Interviewer: The target is the HalOD1 output domain-containing protein from Haloarcula: MTTSSGGSEGFRVGAGESPGDAVLRCVAAEKGCEVLDLAPLQDTIDVHALDQLFEAPGVEALEFSYEGFDVSVEPDRIYLTEQQ

The starting antibody Fv, each chain numbered sequentially, is: VH: EVKLHQSGAELVNPGASVKISCKAPGYPPNHKWFEWVKQRPGHGLEWIGEINLYYGETNYNEKFKDKATFTADTSSNTAYMQLSSLTSDDSAVYYCAKGSYAYWGQGTTVTVSS VL: DIELTQSPSSMYASLGERVTITCKASQDIVAPTNWFQQKPGKSPKTLIYHIYLLTDGVPSRFSGSGSGQDYSLIISSLEFEDMGIYYCLQFSSYPLTFGGGTKLELK

Predicted complex (target, then binder):
């Protein structure tokens, strides 16, 4: 079963959930798989750096490609757009 | 302790409208989504909906879709909720929140007179 | 809509007692789940986020656990300042829903 992906709705980042963990959770949910089935996020982006970046008050968004998605990370939302 | 600042208490007549403001402080969390919550005595907490401060995107609880209207002012880092066609059922404390509820406003009491 | 059923709706407990408050979802929720404490006349305060993570300044006697449909807040040794109303919240699907609350009072 596939939930709606990307576009205007996005996925919610939980209170206190790290951006890296949120990306893994959202991508796994969108693909209908377990997090352990995904390629290591660390191979795409430094996860510690991602998490640290979003502790800064001025960061609006970060975008990268992961697991066949264009991923846009915001402080409180993640947007996934399926790549072709 | 970071707190959101809400507008003051309202005493209004049935059928009127009220507009509640919620301002994030000057050095705020960078979260863009504002949440709105209703609390009536004996009814607990109800999610009204949310607005993205910068893009204006909204998500409403269907129950409140015809009652509440969200707007925002990016320059003042302020979200607004207008409640229309007020009845006694709308008498409640209304809260705003940010950061997936890490930060709460102090609440705004709306009392609809009979 | 995902319903969250809190148990008990109210309870009395003695100082030093272990208190358990439960939150049962009508379907599996994956996270995040938060717990809030509300004192009379005050806004809610987040105690626990993401099921088990304590917010800064929250005493270690508070803990949370759960998965699937079943979530719990535990106070290992009740203190006077722990009285109030406790709520759970789910973020797994729209609309966001809160539990009905658990009022905790001293015996």
């Amino acid at each position: 079963m596939t939930t709606s992906s990307g576009g205007s709705e996005g996925f919610r980042v939980g209170a206190g959930e790290s951006p890296g963990d949120a990306v893994l959770r959202c991508v796994a949910a969108e693909k209908g798989c377990e997090v352990l089935d995904l390629a290591p996020l660390q191979d795409t982006i430094d996860v510690h750096a991602l998490d640290q970046l979003f502790e800064a008050p001025g960061v609006e968004a970060l975008e990268f490609s992961y697991e066949g998605f264009d991923v846009s990370v915001e402080p409180d939302r993640i947007y996934l757009t399926e790549q072709q | 302790e970071v707190k959101l600042h809400q507008s003051g208490a309202e005493l209004v007549n049935p059928g009127a409208s009220v507009k509640i403001s919620c301002k994030a402080p000057g050095y705020p969390p960078n979260h863009k989504w504002f949440e709105w919550v209703k609390q009536r005595p004996g009814h607990g907490l109800e999610w009204i909906g949310e607005i993205n401060l910068y893009y204006g995107e909204t998500n409403y609880n269907e129950k409140f879709k015809d009652k509440a209207t969200f707007t925002a002012d990016t320059s003042s880092n302020t979200a607004y909720m207008q409640l229309s066609s007020l009845t006694s059922d709308d008498s409640a404390v209304y809260y705003c929140a940010k950061g997936s509820y890490a930060y709460w406003g102090q609440g705004t009491t709306v009392t609809v007179s009979s | 809509d995902i319903e969250l059923t809190q148990s008990p709706s109210s309870m009395y407990a003695s100082l030093g007692e272990r208190v358990t408050i439960t939150c049962k979802a009508s379907q599996d929720i994956v996270a995040p789940t938060n717990w809030f404490q509300q004192k009379p006349g005050k806004s809610p305060k987040t105690l626990i986020y993401h099921i088990y993570l304590l917010t800064d300044g929250v005493p270690s006697r508070f803990s949370g656990s759960g998965s699937g449909q079943d979530y719990s807040l535990i106070i290992s040794s009740l203190e006077f300042e722990d009285m109030g109303i406790y709520y759970c919240l789910q973020f797994s699907s729209y609309p966001l829903t809160f539990g009905g609350g658990t009022k905790l009072e001293l015996k």

Designer: All structures and binding changes here are computed predictions, not measurements.

Interviewer: Are heavy-chain (HC) Glu57Tyr and light-chain (LC) Tyr49Lys bad news for binding?

Designer: Yes, predicted binding suffers. Neither the start nor this variant has a reliable pose, so contacts can't explain why.

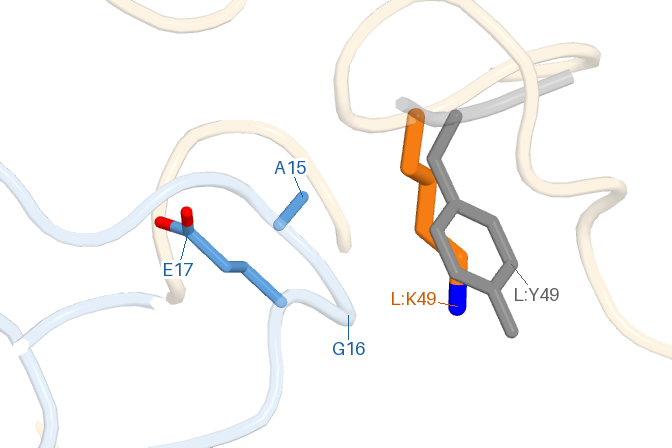
LC Tyr49Lys with target Ala15, Gly16 and Glu17, showing old side chains gray, new ones orange and target residues blue. Only one of the repeated predictions is pictured each time, with dashes for its possible hydrogen bonds; the text counts only contacts that most of the models share.

Interviewer: Do HC Pro28Phe and Asn30Tyr undermine the starting design?

Designer: Yes, in the prediction. With two new aromatics in CDR-H1, the pose remains unsettled, and we keep the start.

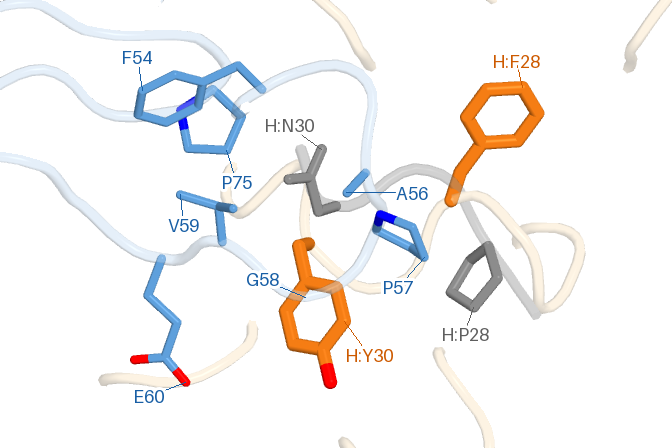
HC Pro28Phe and Asn30Tyr with target Phe54, Ala56 and Pro57.

Interviewer: Do HC Tyr27Arg and His31Arg strengthen the hold?

Designer: Yes, predicted binding strengthens, making this the running best. A credible pose emerges, with HC Arg31 salt-bridging target Asp76 and hydrogen-bonding the backbone of Val13, Gly14 and Pro75. Arginine's long, positive side chain can donate several hydrogen bonds at once. HC Arg27 only grazes target Glu55, so it probably contributes less, though neither edit is isolated.

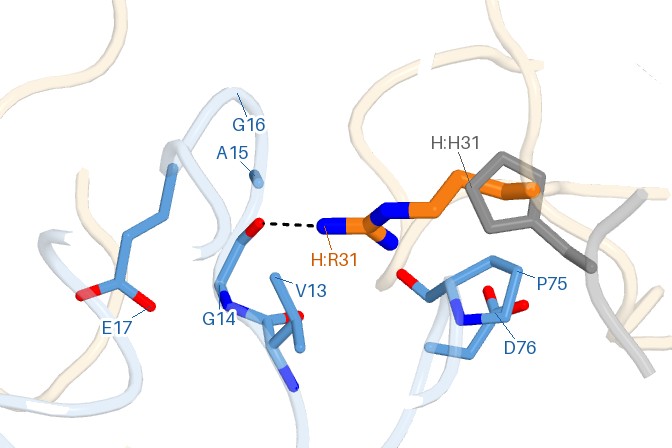
HC His31Arg with target Val13, Gly14, Pro75 and Asp76.

Interviewer: Are HC Arg27Leu and Asn30Ser, with LC Tyr49Glu and Leu96Arg, bad news?

Designer: Yes, predicted binding suffers badly, and the pose becomes unreliable. Serine may be too short to replace HC Asn30's hydrogen bonds to the backbone of target Phe54 and Ala56. The LC edits also put like charges near target Glu17 and Arg12.

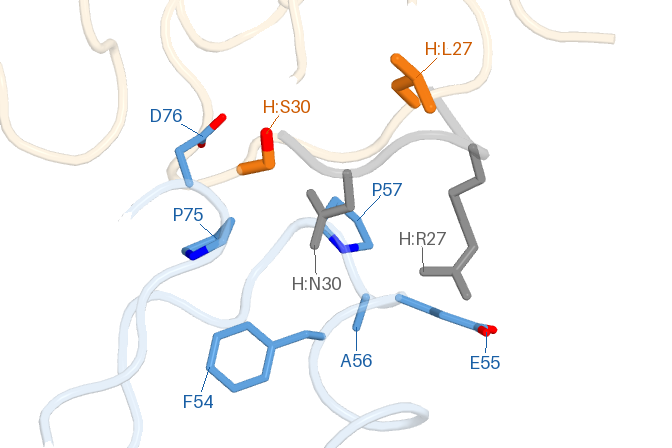
HC Arg27Leu and Asn30Ser laid onto the earlier pose, with target Phe54, Glu55 and Ala56.

Interviewer: Do HC Tyr54Trp and Gly99Ser, with LC Pro32Leu and Tyr49Phe, undermine the running best?

Designer: Yes, severely in the prediction, leaving no dependable pose. In the running best, HC Gly99 and framework LC Tyr49 lie against target Gly14 and Ala15. That fit may be disturbed, but the culprit is unclear.

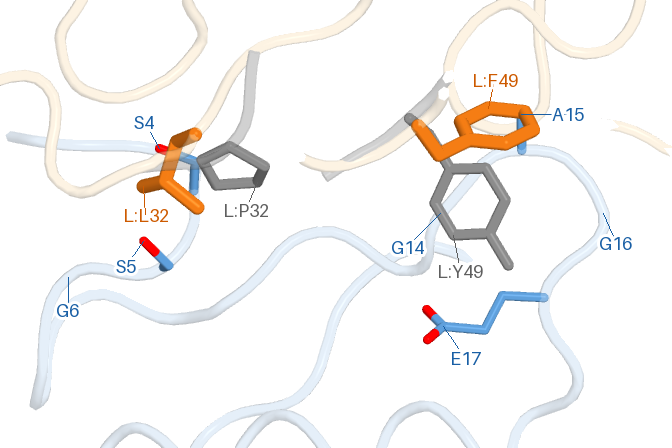
LC Pro32Leu and Tyr49Phe laid onto the earlier pose, with target Ser5, Gly14, Ala15 and Glu17.

Interviewer: Do HC Arg31Ser and LC Leu96Asn strengthen the hold?

Designer: No, predicted binding weakens. HC Ser31 still touches target Asp76, but arginine's salt bridge and backbone hydrogen bonds are gone, and the pose shifts. LC Asn96 gains a hydrogen bond to target Arg12, apparently too little compensation.

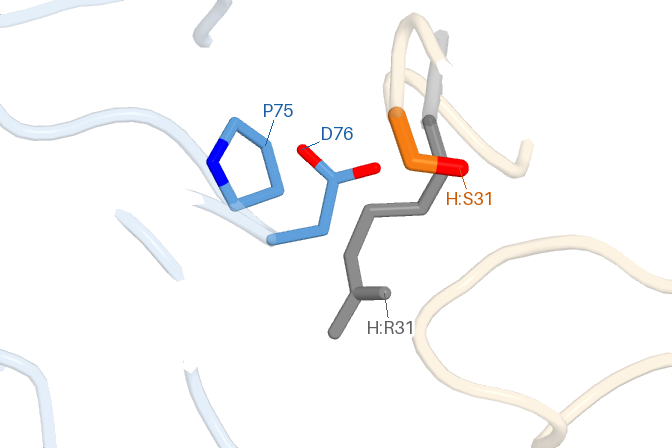
HC Arg31Ser with target Pro75 and Asp76, the old binder laid onto the new pose.

Interviewer: Are HC Arg31Trp, Lys32Asn and Tyr54His, with LC Leu96Lys, bad news?

Designer: Yes, predicted binding falls steeply, with no trustworthy pose. HC Arg31 and Lys32 both engage target Pro75 and Asp76, so removing two positive charges beside that acid plausibly hurts.

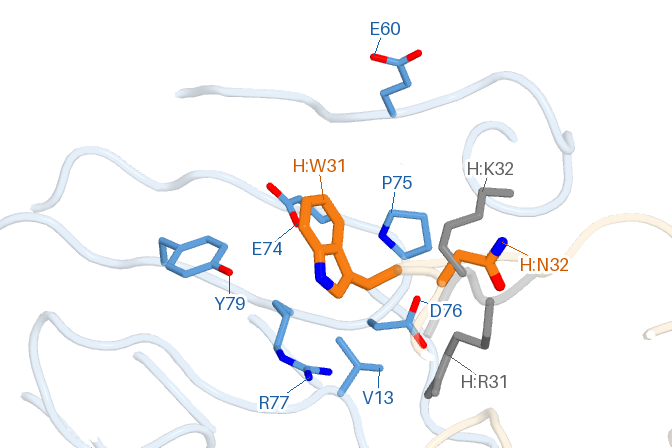
HC Arg31Trp and Lys32Asn laid onto the earlier pose, with target Val13, Pro75 and Asp76.

Interviewer: Do HC Tyr55Lys and LC Val30Arg, Phe91Gly and Ser93Tyr undermine the running best?

Designer: No, they build on it in the prediction, and all carry forward. In CDR-H2, HC Lys55 trades tyrosine's hydrogen bond with target Glu60 for a salt bridge with Glu74. LC Gly91 hydrogen-bonds target Arg12 through its backbone, where phenylalanine only packed. LC Arg30 and Tyr93 rest against target Met1 and Thr3, respectively, replacing glancing contacts. Any of these could contribute.

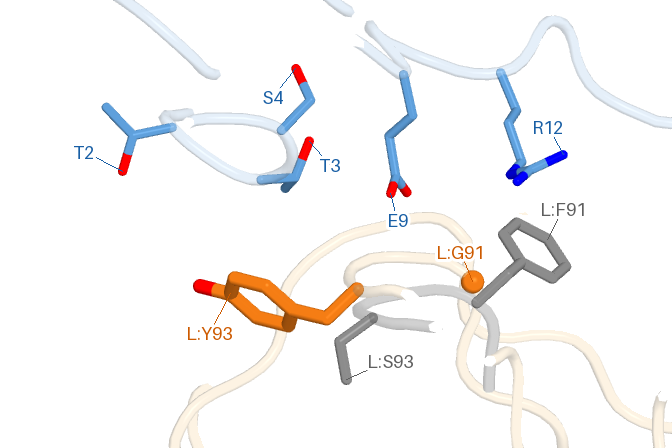
LC Phe91Gly and Ser93Tyr with target Thr3, Glu9 and Arg12.

Interviewer: Do HC Asn30Trp, Lys32Tyr, Trp33Lys and Tyr54His strengthen the hold?

Designer: No, predicted binding gets much weaker and the pose is uncertain. Bulky rings replace two CDR-H1 residues that hydrogen-bond the target backbone, while lysine replaces the tryptophan lying against target Asp76 and Arg77, possibly repelling the latter.

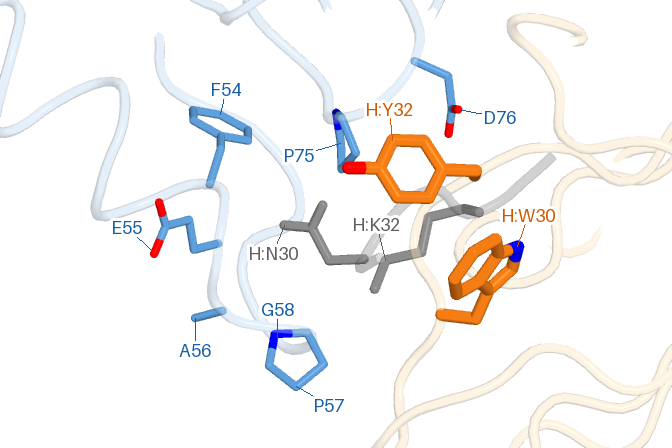
HC Asn30Trp and Lys32Tyr laid onto the earlier pose, with target Phe54, Pro57 and Asp76.

Interviewer: Are HC Asn30Gln and LC Leu96Ile bad news?

Designer: Yes, predicted binding suffers. LC Ile96 preserves packing against target Arg12, but HC Gln30 loses the hydrogen bonds to the Phe54 and Ala56 backbone. It is the same amide, one carbon longer, suggesting that reach matters.

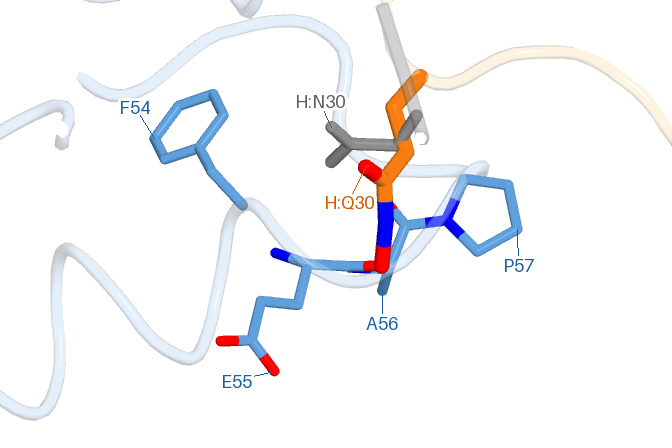
HC Asn30Gln with target Phe54, Ala56 and Pro57.

Interviewer: Do HC Tyr54Arg and LC Pro32Leu and Ser92Met undermine the running best?

Designer: No, they improve predicted binding, and this becomes the running best. HC Arg54 forms a salt bridge with target Glu60, where tyrosine offered a neutral hydrogen bond. LC Met92 gains a backbone-to-backbone bond with target Ser4, while LC Leu32 gives up proline's contact with Arg12. Charge pairing may help, though the edits come together.

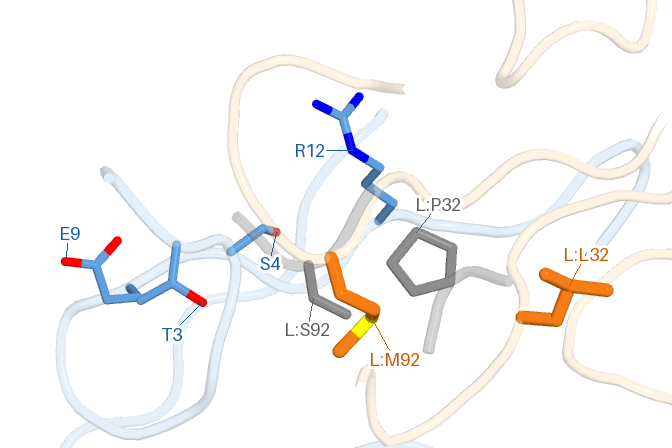
LC Pro32Leu and Ser92Met with target Thr3, Ser4 and Arg12.

Interviewer: Do HC Gly99Pro and LC Tyr49Phe, Thr55Asn and Tyr93Trp strengthen the hold?

Designer: No, predicted binding drops sharply, without a convincing pose. Proline could distort CDR-H3 beside target Ala15, and tryptophan may not fit where LC Tyr93 meets target Met1 and Thr3.

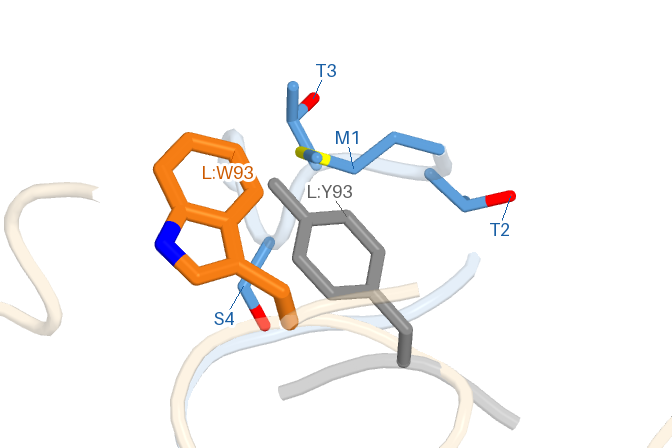
LC Tyr93Trp with target Met1 and Thr3.

Interviewer: Are HC Arg31Ser, Glu50Ile and Arg54His bad news?

Designer: Yes, predicted binding suffers heavily and no clear pose remains. The replaced residues made salt bridges with target Asp76, with Arg12 and Arg77, and with Glu60, respectively. Mostly uncharged replacements are unlikely to sustain those.

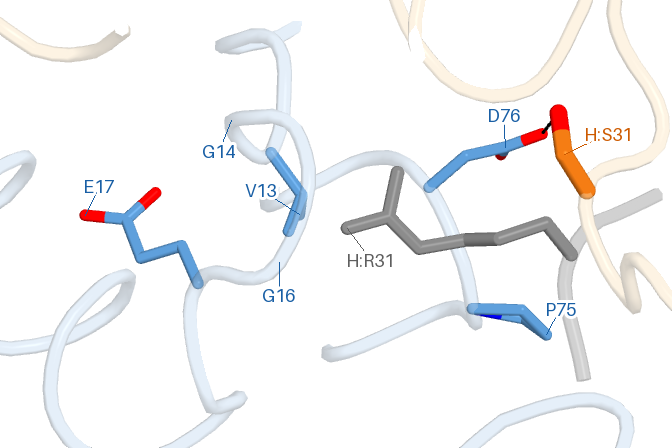
HC Arg31Ser with target Val13, Gly14 and Asp76.

Interviewer: Do HC Asn30Ile, Lys32Glu and Gly99Ser undermine the running best?

Designer: Yes, greatly in the prediction. HC Ile30 has no side-chain donor and loses touch with the target. HC Glu32 drops lysine's hydrogen bond to the target Pro57 backbone and brings negative charge near Asp76. HC Ser99 only brushes target Ala15.

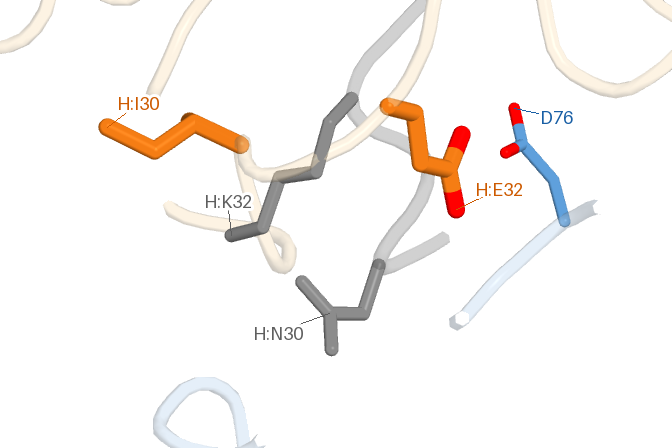
HC Asn30Ile and Lys32Glu with target Asp76, the old binder laid onto the new pose.

Interviewer: Do HC Asn30Asp, Gly99Tyr and Ala102Ser strengthen the hold?

Designer: No, predicted binding weakens. HC Tyr99 adds packing along target Val13 to Ala15, and HC Ser102 hydrogen-bonds Ala15's backbone. But the pose shifts, HC Asp30 disengages, and HC Arg31 loses its bonds to target Val13 and Gly14. The new contacts seem worth less than the old.

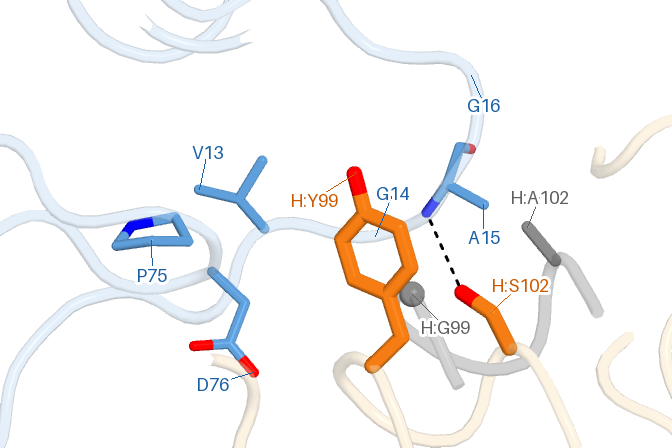
HC Gly99Tyr and Ala102Ser with target Val13, Gly14, Ala15 and Asp76.

Interviewer: Are LC Tyr49Val, Tyr93Leu and Tyr94Leu bad news?

Designer: Yes, predicted binding suffers. In that order, the positions lose contact with target Glu17, contact with Met1, and a backbone bond to Thr2. Despite new contacts with target Glu9, the smaller side chains apparently cover this surface less well.

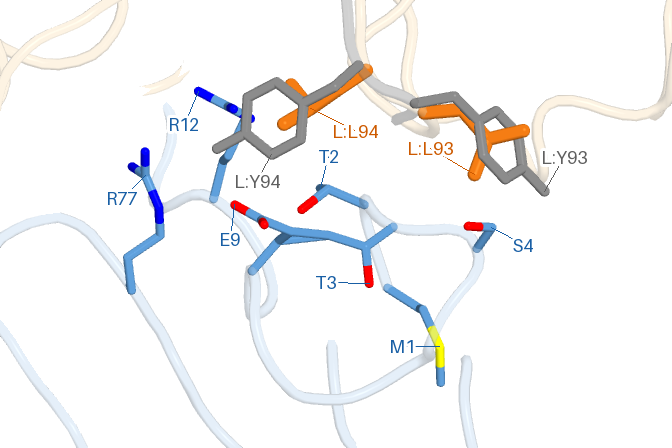
LC Tyr93Leu and Tyr94Leu with target Met1, Thr2, Thr3 and Glu9.

Interviewer: Do HC Trp33Leu and Ser100Thr, with LC Arg30Leu and Tyr93Phe, undermine the running best?

Designer: Yes, predicted binding declines. HC Thr100 and LC Phe93 preserve their contacts, and LC Leu30 loses only faint ones. HC Leu33 no longer packs against target Arg77, perhaps because an aromatic face suits arginine better.

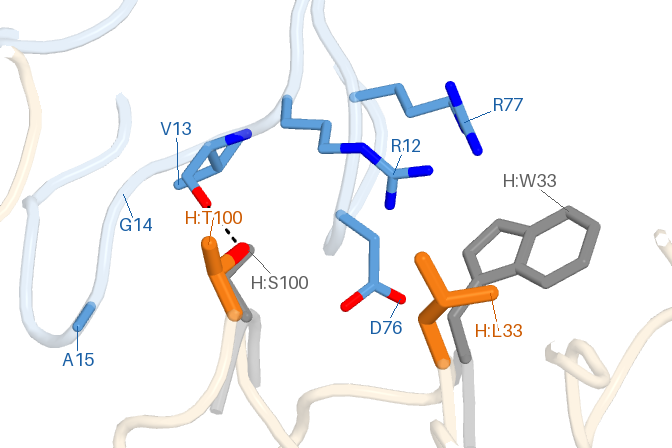
HC Trp33Leu and Ser100Thr with target Val13, Gly14, Asp76 and Arg77.

Interviewer: Do HC Phe34Met and Gly99Asp strengthen the hold?

Designer: No, predicted binding weakens. HC position 34 makes no lasting target contact either way. HC Asp99 packs against target Ala15, but the pose shifts and HC Arg31 loses its salt bridge with target Asp76, possibly disturbed by the added acid.

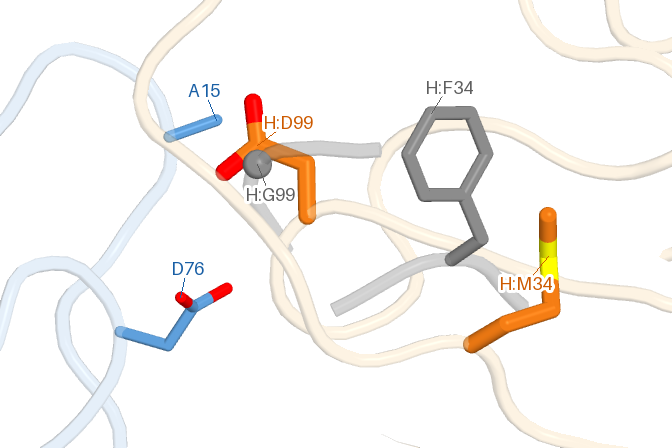
HC Phe34Met and Gly99Asp with target Ala15 and Asp76.

Interviewer: Which design comes out best overall?

Designer: The one combining HC Tyr27Arg, His31Arg, Tyr54Arg and Tyr55Lys with LC Val30Arg, Pro32Leu, Phe91Gly, Ser92Met and Ser93Tyr. Its predicted binding is far better than the start's, with moderate confidence in the interface.

Its sequence is: VH: EVKLHQSGAELVNPGASVKISCKAPGRPPNRKWFEWVKQRPGHGLEWIGEINLRKGETNYNEKFKDKATFTADTSSNTAYMQLSSLTSDDSAVYYCAKGSYAYWGQGTTVTVSS VL: DIELTQSPSSMYASLGERVTITCKASQDIRALTNWFQQKPGKSPKTLIYHIYLLTDGVPSRFSGSGSGQDYSLIISSLEFEDMGIYYCLQGMYYPLTFGGGTKLELK

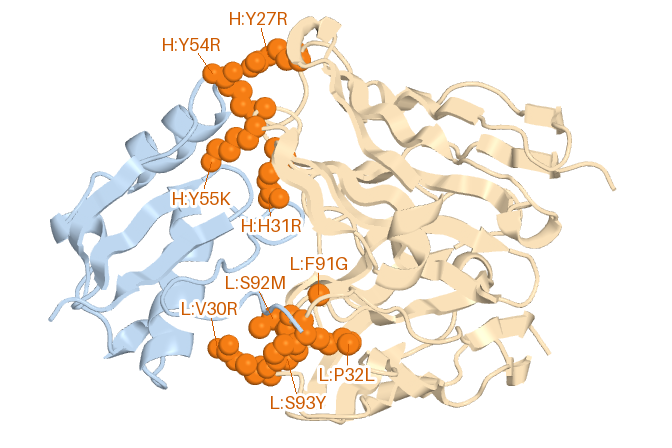
The final complex, with the target pale blue, the binder pale orange and side chains differing from the start as orange spheres.

Interviewer: What does this target want from a binder?

Designer: The predictions favor matched charges: HC Arg31, Arg54 and Lys55 facing target Asp76, Glu60 and Glu74, and HC Glu35 and Glu50 facing target Arg12, with Glu50 also reaching Arg77. They favor donors of the right length for the target's backbone, at HC Asn30, Arg31 and Lys32. Aromatics suit HC 33 and LC 49 and 93, while CDR-L3's backbone holds the target's N-terminal stretch.

Edits arrive in groups, so individual preferences remain inferences. Still, the predictions argue against replacing HC Asn30 or Arg31, adding a side chain at HC Gly99, putting acids near target Asp76, or trading established polar bonds for extra packing.